The target is the ribosome assembly RNA-binding protein YhbY: MSSLSPKEKRRLADSVQQEAPHVHVGKRGLCSEVLDEIDRQLEAREVIKVRILKSALQVENCDRKTLAKKLAEAVGAEILDIRGLTAVLYRKRRLYKR

The starting nanobody, numbered sequentially along its chain: EVQLLESGGGLVQPGGSLRLSCAASGRDLSAYPMGWFRQAPGKGREFVATISREFGVTYYGDSVKGRFTISRDNSKNTAYLQMNSLRAEDTAVYYCAADKQSGPGKGRFENSEYWGQGTQVTVSS

Computed backbone of the complex, before any changes:
């Protein structure tokens, strides 16, 4: 289960509410290049807004909630919010030792 | 506890194919994302492919895209790596891993909970 409280989840989702989507998922679906971009954005920002284009739903042959779950599972992220064709994902940055 | 055992390695000519298997015991693999990693002599461990737990979303390293296919058969408690168009640079010990999270990113293999002992793949003419 998530270590985030419901209050923490709302705060994080609200933090990106007014931002433009950081990543779009379209006709390429959940291909490796798209997953790489989402991974980079999660590592940089921890909280990202993903726009799910209708073409992604067609290519992946699923509804928006299922596609958001597939994506979150694939990148090891937690879903903070799903509204319309937008999903907010969270993943804590990996710790690097130098 | 999950115990993983790889098989299917061997000697093959360039352009050939092999299918690796990763049989699990102890626990049901359907609860885990699965991955394949490899280590060539004198090099660090390299990510090869992952497959997610529920939805079967696959992700491949750049060097193997289009040539390798990861799959799973939960009824046999087994994961597979189909390797086609093999090249000399694919020579390595191949390891399967089970982890609570799958996905891209180099750090994920460091968090894998269970690892097999490896199977050797040698591509040589």
């Amino acid at each position: 289960m998530s270590s985030l409280s419901p209050k923490e989840k709302r705060r994080l989702a609200d933090s990106v509410q007014q931002e433009a989507p950081h990543v779009h998922v379209g006709k390429r679906g959940l291909c490796s290049e798209v997953l790489d971009e989402i991974d980079r954005q999660l590592e940089a920002r921890e909280v990202i807004k993903v726009r799910i284009l209708k073409s992604a739903l067609q290519v992946e042959n699923c509804d928006r909630k299922t596609l958001a779950k597939k994506l979150a599972e694939a990148v090891g992220a937690e879903i903070l919010d799903i509204r319309g064709l937008t999903a907010v994902l969270y993943r804590k940055r990996r710790l690097y030792k130098r | 506890e999950v115990q993983l055992l790889e098989s299917g390695g061997g000697l093959v000519q360039p352009g050939g194919s092999l299918r690796l298997s990763c049989a699990a015991s102890g626990r049901d693999l359907s609860a885990y994302p699965m991955g394949w990693f490899r280590q060539a002599p004198g090099k660090g461990r390299e990510f090869v492919a992952t497959i997610s737990r529920e939805f079967g979303v696959t992700y491949y390293g750049d060097s193997v895209k289009g040539r390798f296919t990861i799959s799973r058969d939960n009824s046999k408690n087994t994961a597979y790596l189909q390797m086609n168009s093999l090249r000399a640079e694919d020579t390595a010990v191949y390891y399967c891993a089970a982890d609570k999270q799958s996905g891209p990113g180099k750090g994920r293999f460091e968090n894998s909970e269970y690892w097999g002992q490896g199977t050797q793949v040698t591509v040589s003419s």

All structures and outcomes here come from computer prediction, not from experimental measurement.

## Variant 1: S52R + G105R

In the binder's CDR2, S52 packs against and hydrogen-bonds to the target's E73, while G105 in CDR3 has no steady contact. Owing to S52R + G105R, the complex is predicted to weaken greatly. No reliable pose emerges. Both replacements put a long cation where a small residue sat, so crowding is plausible, but either could be responsible.

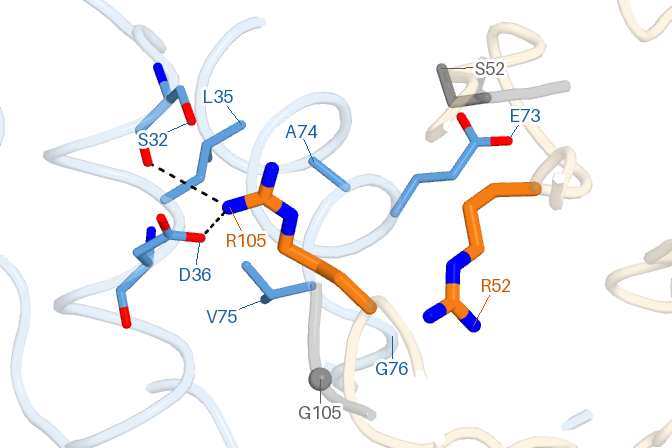
S52R and G105R near target L35, D36, E73 and A74, with old side chains gray, new ones orange and target residues blue. The close-ups each come from a single predicted structure, whose polar contacts are dashed; the description keeps to bonds found in a majority of the models.

## Variant 2: R53K + P104I

Binder R53 only grazes the target's E73, and P104 rests on target L35, D39 and V75. With R53K + P104I, the complex is predicted to form more readily, and this variant becomes the current lead.

K53 packs against E73. I104 packs against L35 and A74 and makes a backbone hydrogen bond with A74, plausibly using the amide hydrogen that proline lacks. Binder R108 also gains salt bridges to target D39 and E43. Either replacement, or both, may supply the benefit.

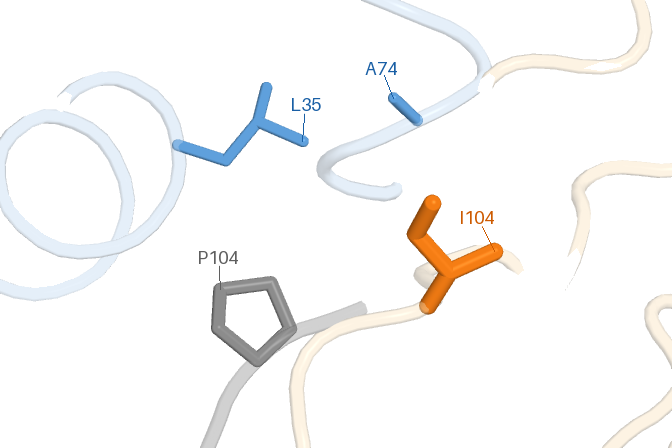
P104I beside target L35 and A74, with the old binder laid onto the new pose.

## Variant 3: S102F

S102, in CDR3, just brushes the target's G76. Swapping in S102F is expected to leave a weaker binder than the current lead. The ring only skims target E73, A74 and G76, and binder R108 loses its salt bridge to E43. The bulk probably disturbs the loop without finding a pocket.

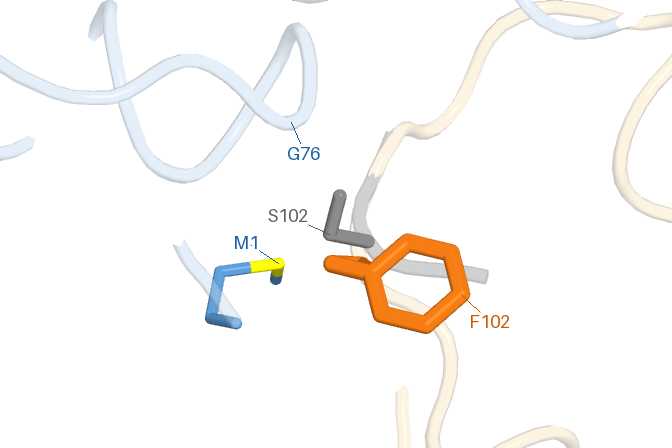
S102F with target M1 and G76.

## Variant 4: Y59R + R108A

Binder Y59 lies against target S32, L35 and D36, hydrogen-bonding to D36. R108 pairs with target D39 and E43, though it also sits near the like charges of R91 and R94. If Y59R + R108A is introduced, the computed verdict for binding is impairment.

R59 keeps contact with S32 and L35 and forms a salt bridge to D36, but A108 holds nothing. Binder V57 also loses target L30, and binder K65 loses target E33. One new ion pair apparently cannot cover these losses.

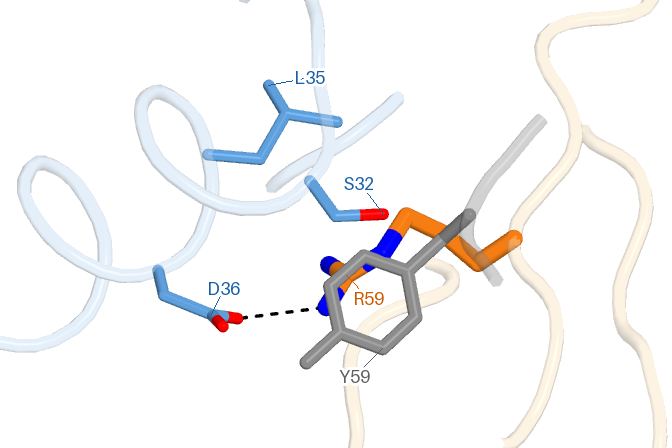
Y59R beside target S32, L35 and D36.

## Variant 5: F55D

F55, in CDR2, packs against target K69, K70 and E73, with a backbone hydrogen bond to E73. With F55D, predicted affinity falls sharply, and the model cannot place the binder with confidence. Nearby lysines might seem to invite an acid, but their long aliphatic stems probably suit a ring better, and E73 could repel the aspartate.

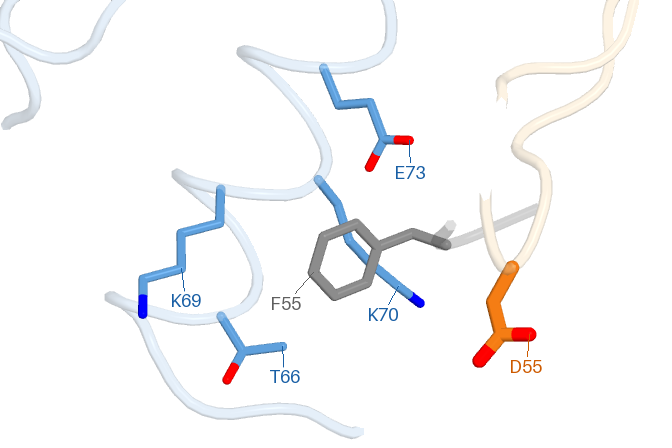
F55D among target T66, K69, K70 and E73.

## Variant 6: V57H

Binder V57 nestles against target L30, K70 and A74. The V57H mutant is predicted to bind far less avidly than the current lead. No dependable pose is found. Histidine is likely too large and polar for this compact, mostly nonpolar site.

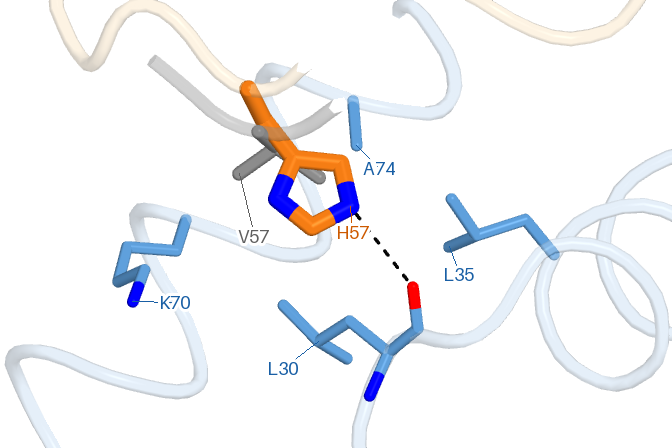
V57H near target L30, L35, K70 and A74.

## Variant 7: F55Y

This replacement adds a hydroxyl to the binder ring lying on target K69, K70 and E73. Owing to F55Y, the modelled complex strengthens, making this the current lead. Y55 keeps the same packing and backbone hydrogen bond, so the contacts do not explain the gain. A polar tip may simply suit these charged surroundings.

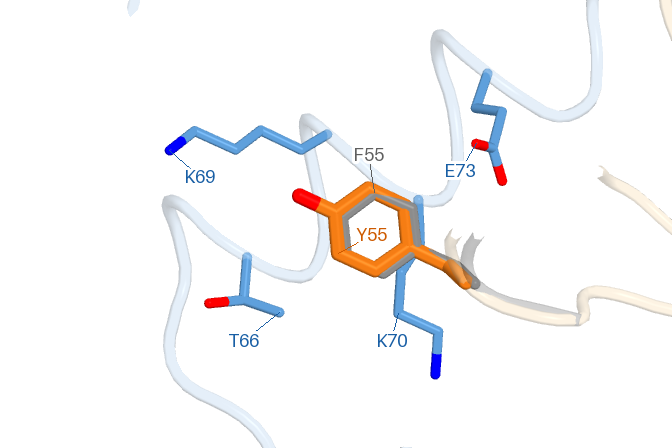
F55Y among target T66, K69, K70 and E73.

## Variant 8: G107P + R108E

In CDR3, the backbone of G107 hydrogen-bonds to target R94. R108 packs against R94, lies near R91 and forms salt bridges with target D39 and E43. With G107P + R108E, the complex is predicted to form less readily.

P107 makes no steady contact, and E108 merely grazes target K97. Charge reversal gives up the acidic partners without recruiting the target's arginines, and proline may restrict the loop.

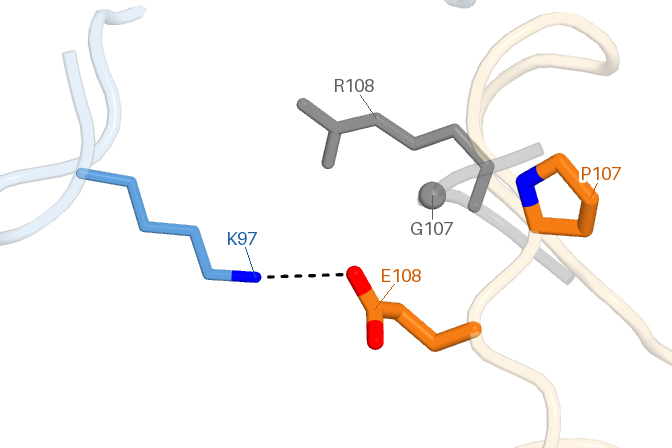
G107P and R108E with target K97, the old binder laid onto the new pose.

## Variant 9: D99A

D99, near the start of CDR3, has no steady contact with the target. Swapping in D99A is expected to give a stronger binder, which takes over as the current lead.

A99 makes no steady contact either. However, binder K53 gains a backbone hydrogen bond to target E73, and binder E54 is no longer close to that like charge, although R108 loses its bridge to target D39. The effect seems indirect, perhaps through loop positioning or the removal of a negative charge.

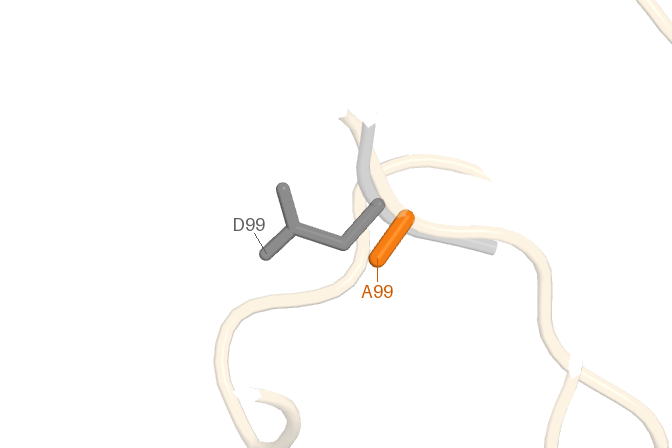
D99A, with no target residue close enough to be drawn.

## Variant 10: E54D + Y55K + V57I

Binder E54 and Y55 both make backbone hydrogen bonds to target E73. Y55 also packs against K69, K70 and E73, and V57 against L30, K70 and A74. If E54D + Y55K + V57I is introduced, the predicted verdict is severe impairment.

The binder has no trustworthy pose. Trading the ring for a cation beside two target lysines is a likely cause, though the other replacements may contribute.

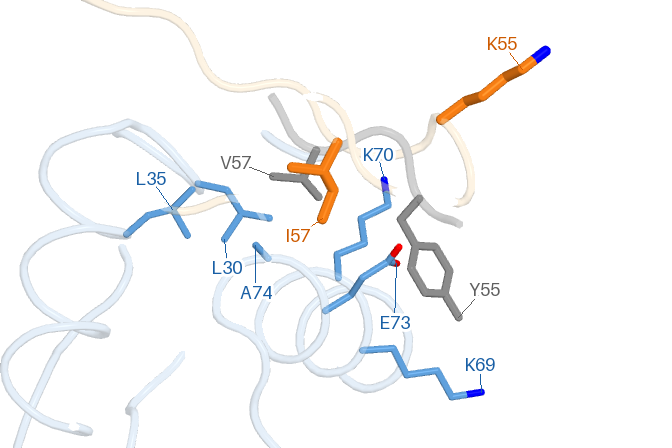
Y55K and V57I near target L30, K69, K70, E73 and A74.

## Variant 11: G56K + G105R + G107S

Binder G56 brushes target E73, G105 brushes A74, and G107 hydrogen-bonds through its backbone to R94. With G56K + G105R + G107S, computed affinity drops steeply.

R105 gains a salt bridge to target D39, but K56 still only skims E73 and S107 loses R94. Binder K53 loses its hydrogen bond to E73, and E54 again lies near that acid. One or more of these glycines may permit a backbone shape the loops need.

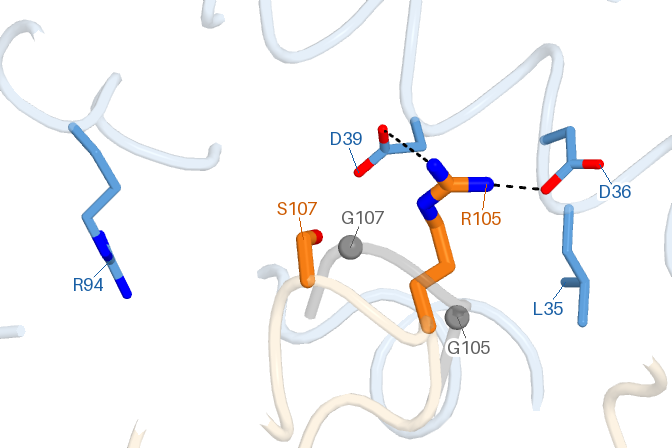
G105R and G107S near target L35, D36, D39 and R94.

## Variant 12: Y55R + Y59R + R108I

Binder Y55 covers target K69, K70 and E73, Y59 covers S32, L35 and D36, and R108 leans on R91 and R94. The Y55R + Y59R + R108I mutant is predicted to bind much less avidly than the current lead. Its placement is too uncertain to read contacts from. Removing both CDR2 tyrosines probably costs key packing, though no replacement is isolated.

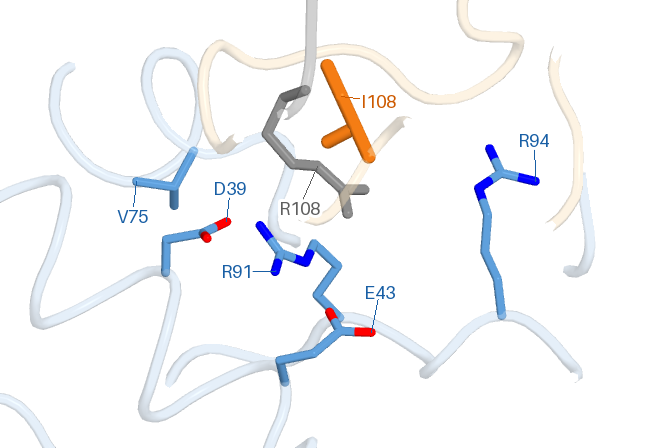
R108I near target D39, E43, V75, R91 and R94.

## Variant 13: G107M + R108K

Binder G107 has its backbone bond to target R94, and R108 packs against R91 and R94 despite their shared charge. Owing to G107M + R108K, the modelled complex weakens. Neither new residue holds a steady contact. Keeping the positive charge is not enough here, perhaps because arginine's flat end or glycine's flexibility supports this arrangement.

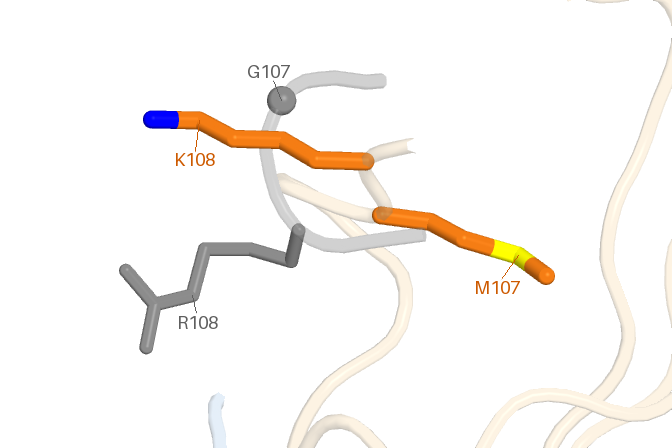
G107M and R108K, the old binder laid onto the new pose, with no target residue close enough to be drawn.

## Variant 14: P33S + G103Y + G105L

Binder P33, in CDR1, has no steady contact. G103 skims the target from E73 to G76, and G105 skims A74. With P33S + G103Y + G105L, the complex is predicted to form more readily, and the variant becomes the current lead.

S33 stays off the target. Y103 packs against target D39 and V75 and hydrogen-bonds to D39, while L105 covers L35, D39 and V75. Binder S102 now packs against E73 and K106 pairs with D39, as G107 lets go of R94 and R108 leaves R91. Covering the nonpolar patch at L35 and V75 probably helps, but the credit cannot be divided.

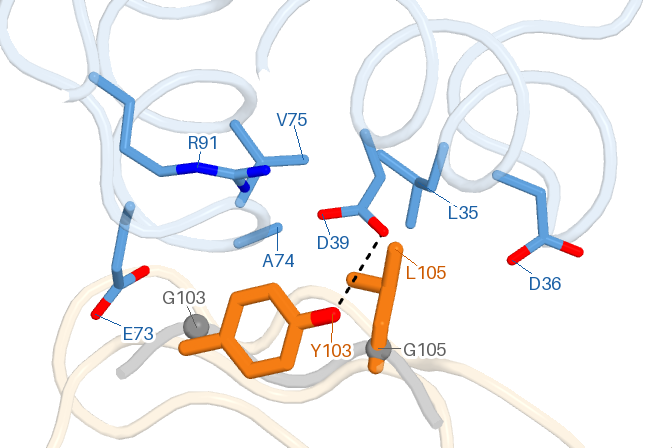
G103Y and G105L against target L35, D39, A74 and V75.

## Variant 15: Y103Q + L105P

Binder Y103 and L105 share target D39 and V75, and L105 also reaches L35. Swapping in Y103Q + L105P is expected to leave a far weaker binder.

Q103 has no steady contact, and P105 retains only D39. Binder I104 loses its backbone bond to A74, K106 loses D39, and R108 approaches the target's positive R91. Lost nonpolar packing and a distorted backbone could both contribute.

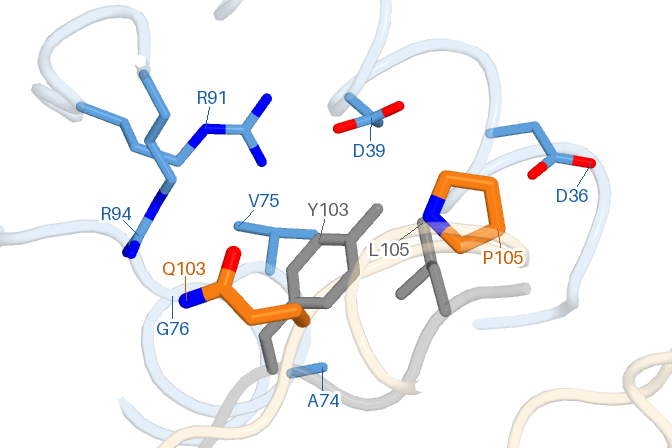
Y103Q and L105P near target D39, A74, V75 and R91.

## Variant 16: E110W

E110, in CDR3, forms a salt bridge with target R94. If E110W is introduced, the computed verdict is essentially no change, and the current lead stays. W110 packs against target Y96, while binder K106 loses its bridge to D39. Aromatic packing may roughly offset the lost ion pairs.

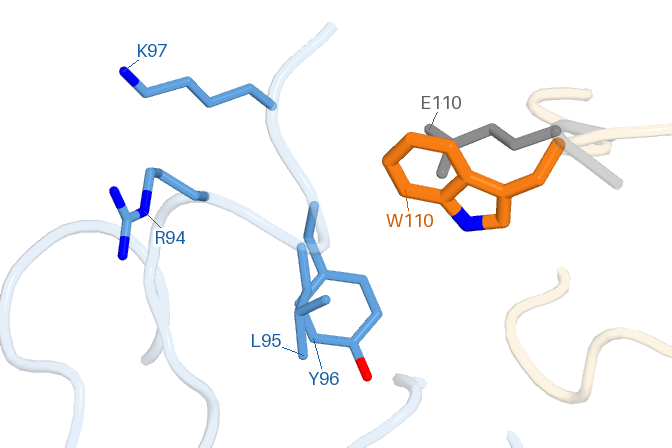
E110W beside target R94, L95, Y96 and K97.

## Variant 17: S102K + L105I + F109M

Binder S102 packs against target E73, L105 sits on L35, D39 and V75, and F109 has no steady contact. With S102K + L105I + F109M, predicted affinity decreases.

I105 keeps leucine's partners, K102 only brushes E73, and M109 stays off the target. Binder Y103 loses D39, and E110 loses R94. The replacements may shift CDR3 enough to loosen their neighbours.

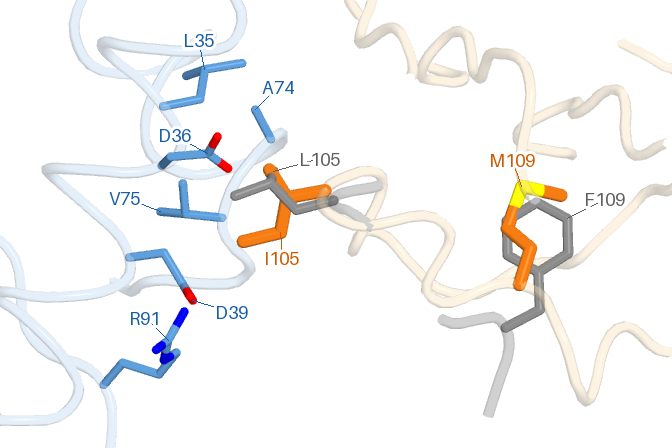
L105I and F109M near target L35, D39, V75 and R91.

## What the predictions favor

The best design is variant 14, which carries P33S, R53K, F55Y, D99A, G103Y, P104I and G105L. It has a confidently modelled interface and is predicted to bind far better than the starting nanobody.

Its sequence is: EVQLLESGGGLVQPGGSLRLSCAASGRDLSAYSMGWFRQAPGKGREFVATISKEYGVTYYGDSVKGRFTISRDNSKNTAYLQMNSLRAEDTAVYYCAAAKQSYILKGRFENSEYWGQGTQVTVSS

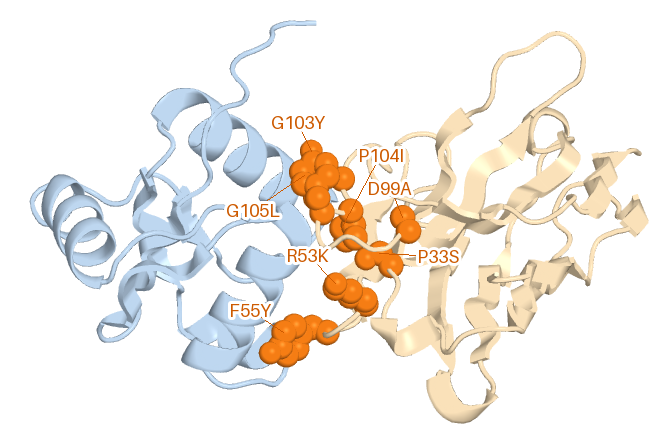
The whole final complex, with the target pale blue, the binder pale orange and side chains that differ from the start as orange spheres.

In CDR2, the predictions favor small S52 and the backbone of residues 53 to 55 gathered around target E73. They favor an aromatic ring at 55 over target K69 and K70, with tyrosine ahead of phenylalanine, and a compact nonpolar residue at 57 against K70 and A74. Y59 is retained on target S32, L35 and D36, with framework Y60 and K65 holding S32 and E33.

In CDR3, they favor alanine over aspartate at 99, serine at 102, and the largely nonpolar run Y103, I104 and L105 across target L35, A74 and V75. Target D39 takes a hydrogen bond from Y103 and a salt bridge from K106. Position 110 accepts either glutamate or tryptophan.

The replacements to avoid are a charge at 55, histidine at 57 and a bulky ring at 102. Variants with arginine at 59, arginine or proline at 105, or any replacement of G107 or R108 also fare worse, though always alongside other changes. Overall, the predictions favor close packing and backbone hydrogen bonds over adding charges to chase this target's charged surface.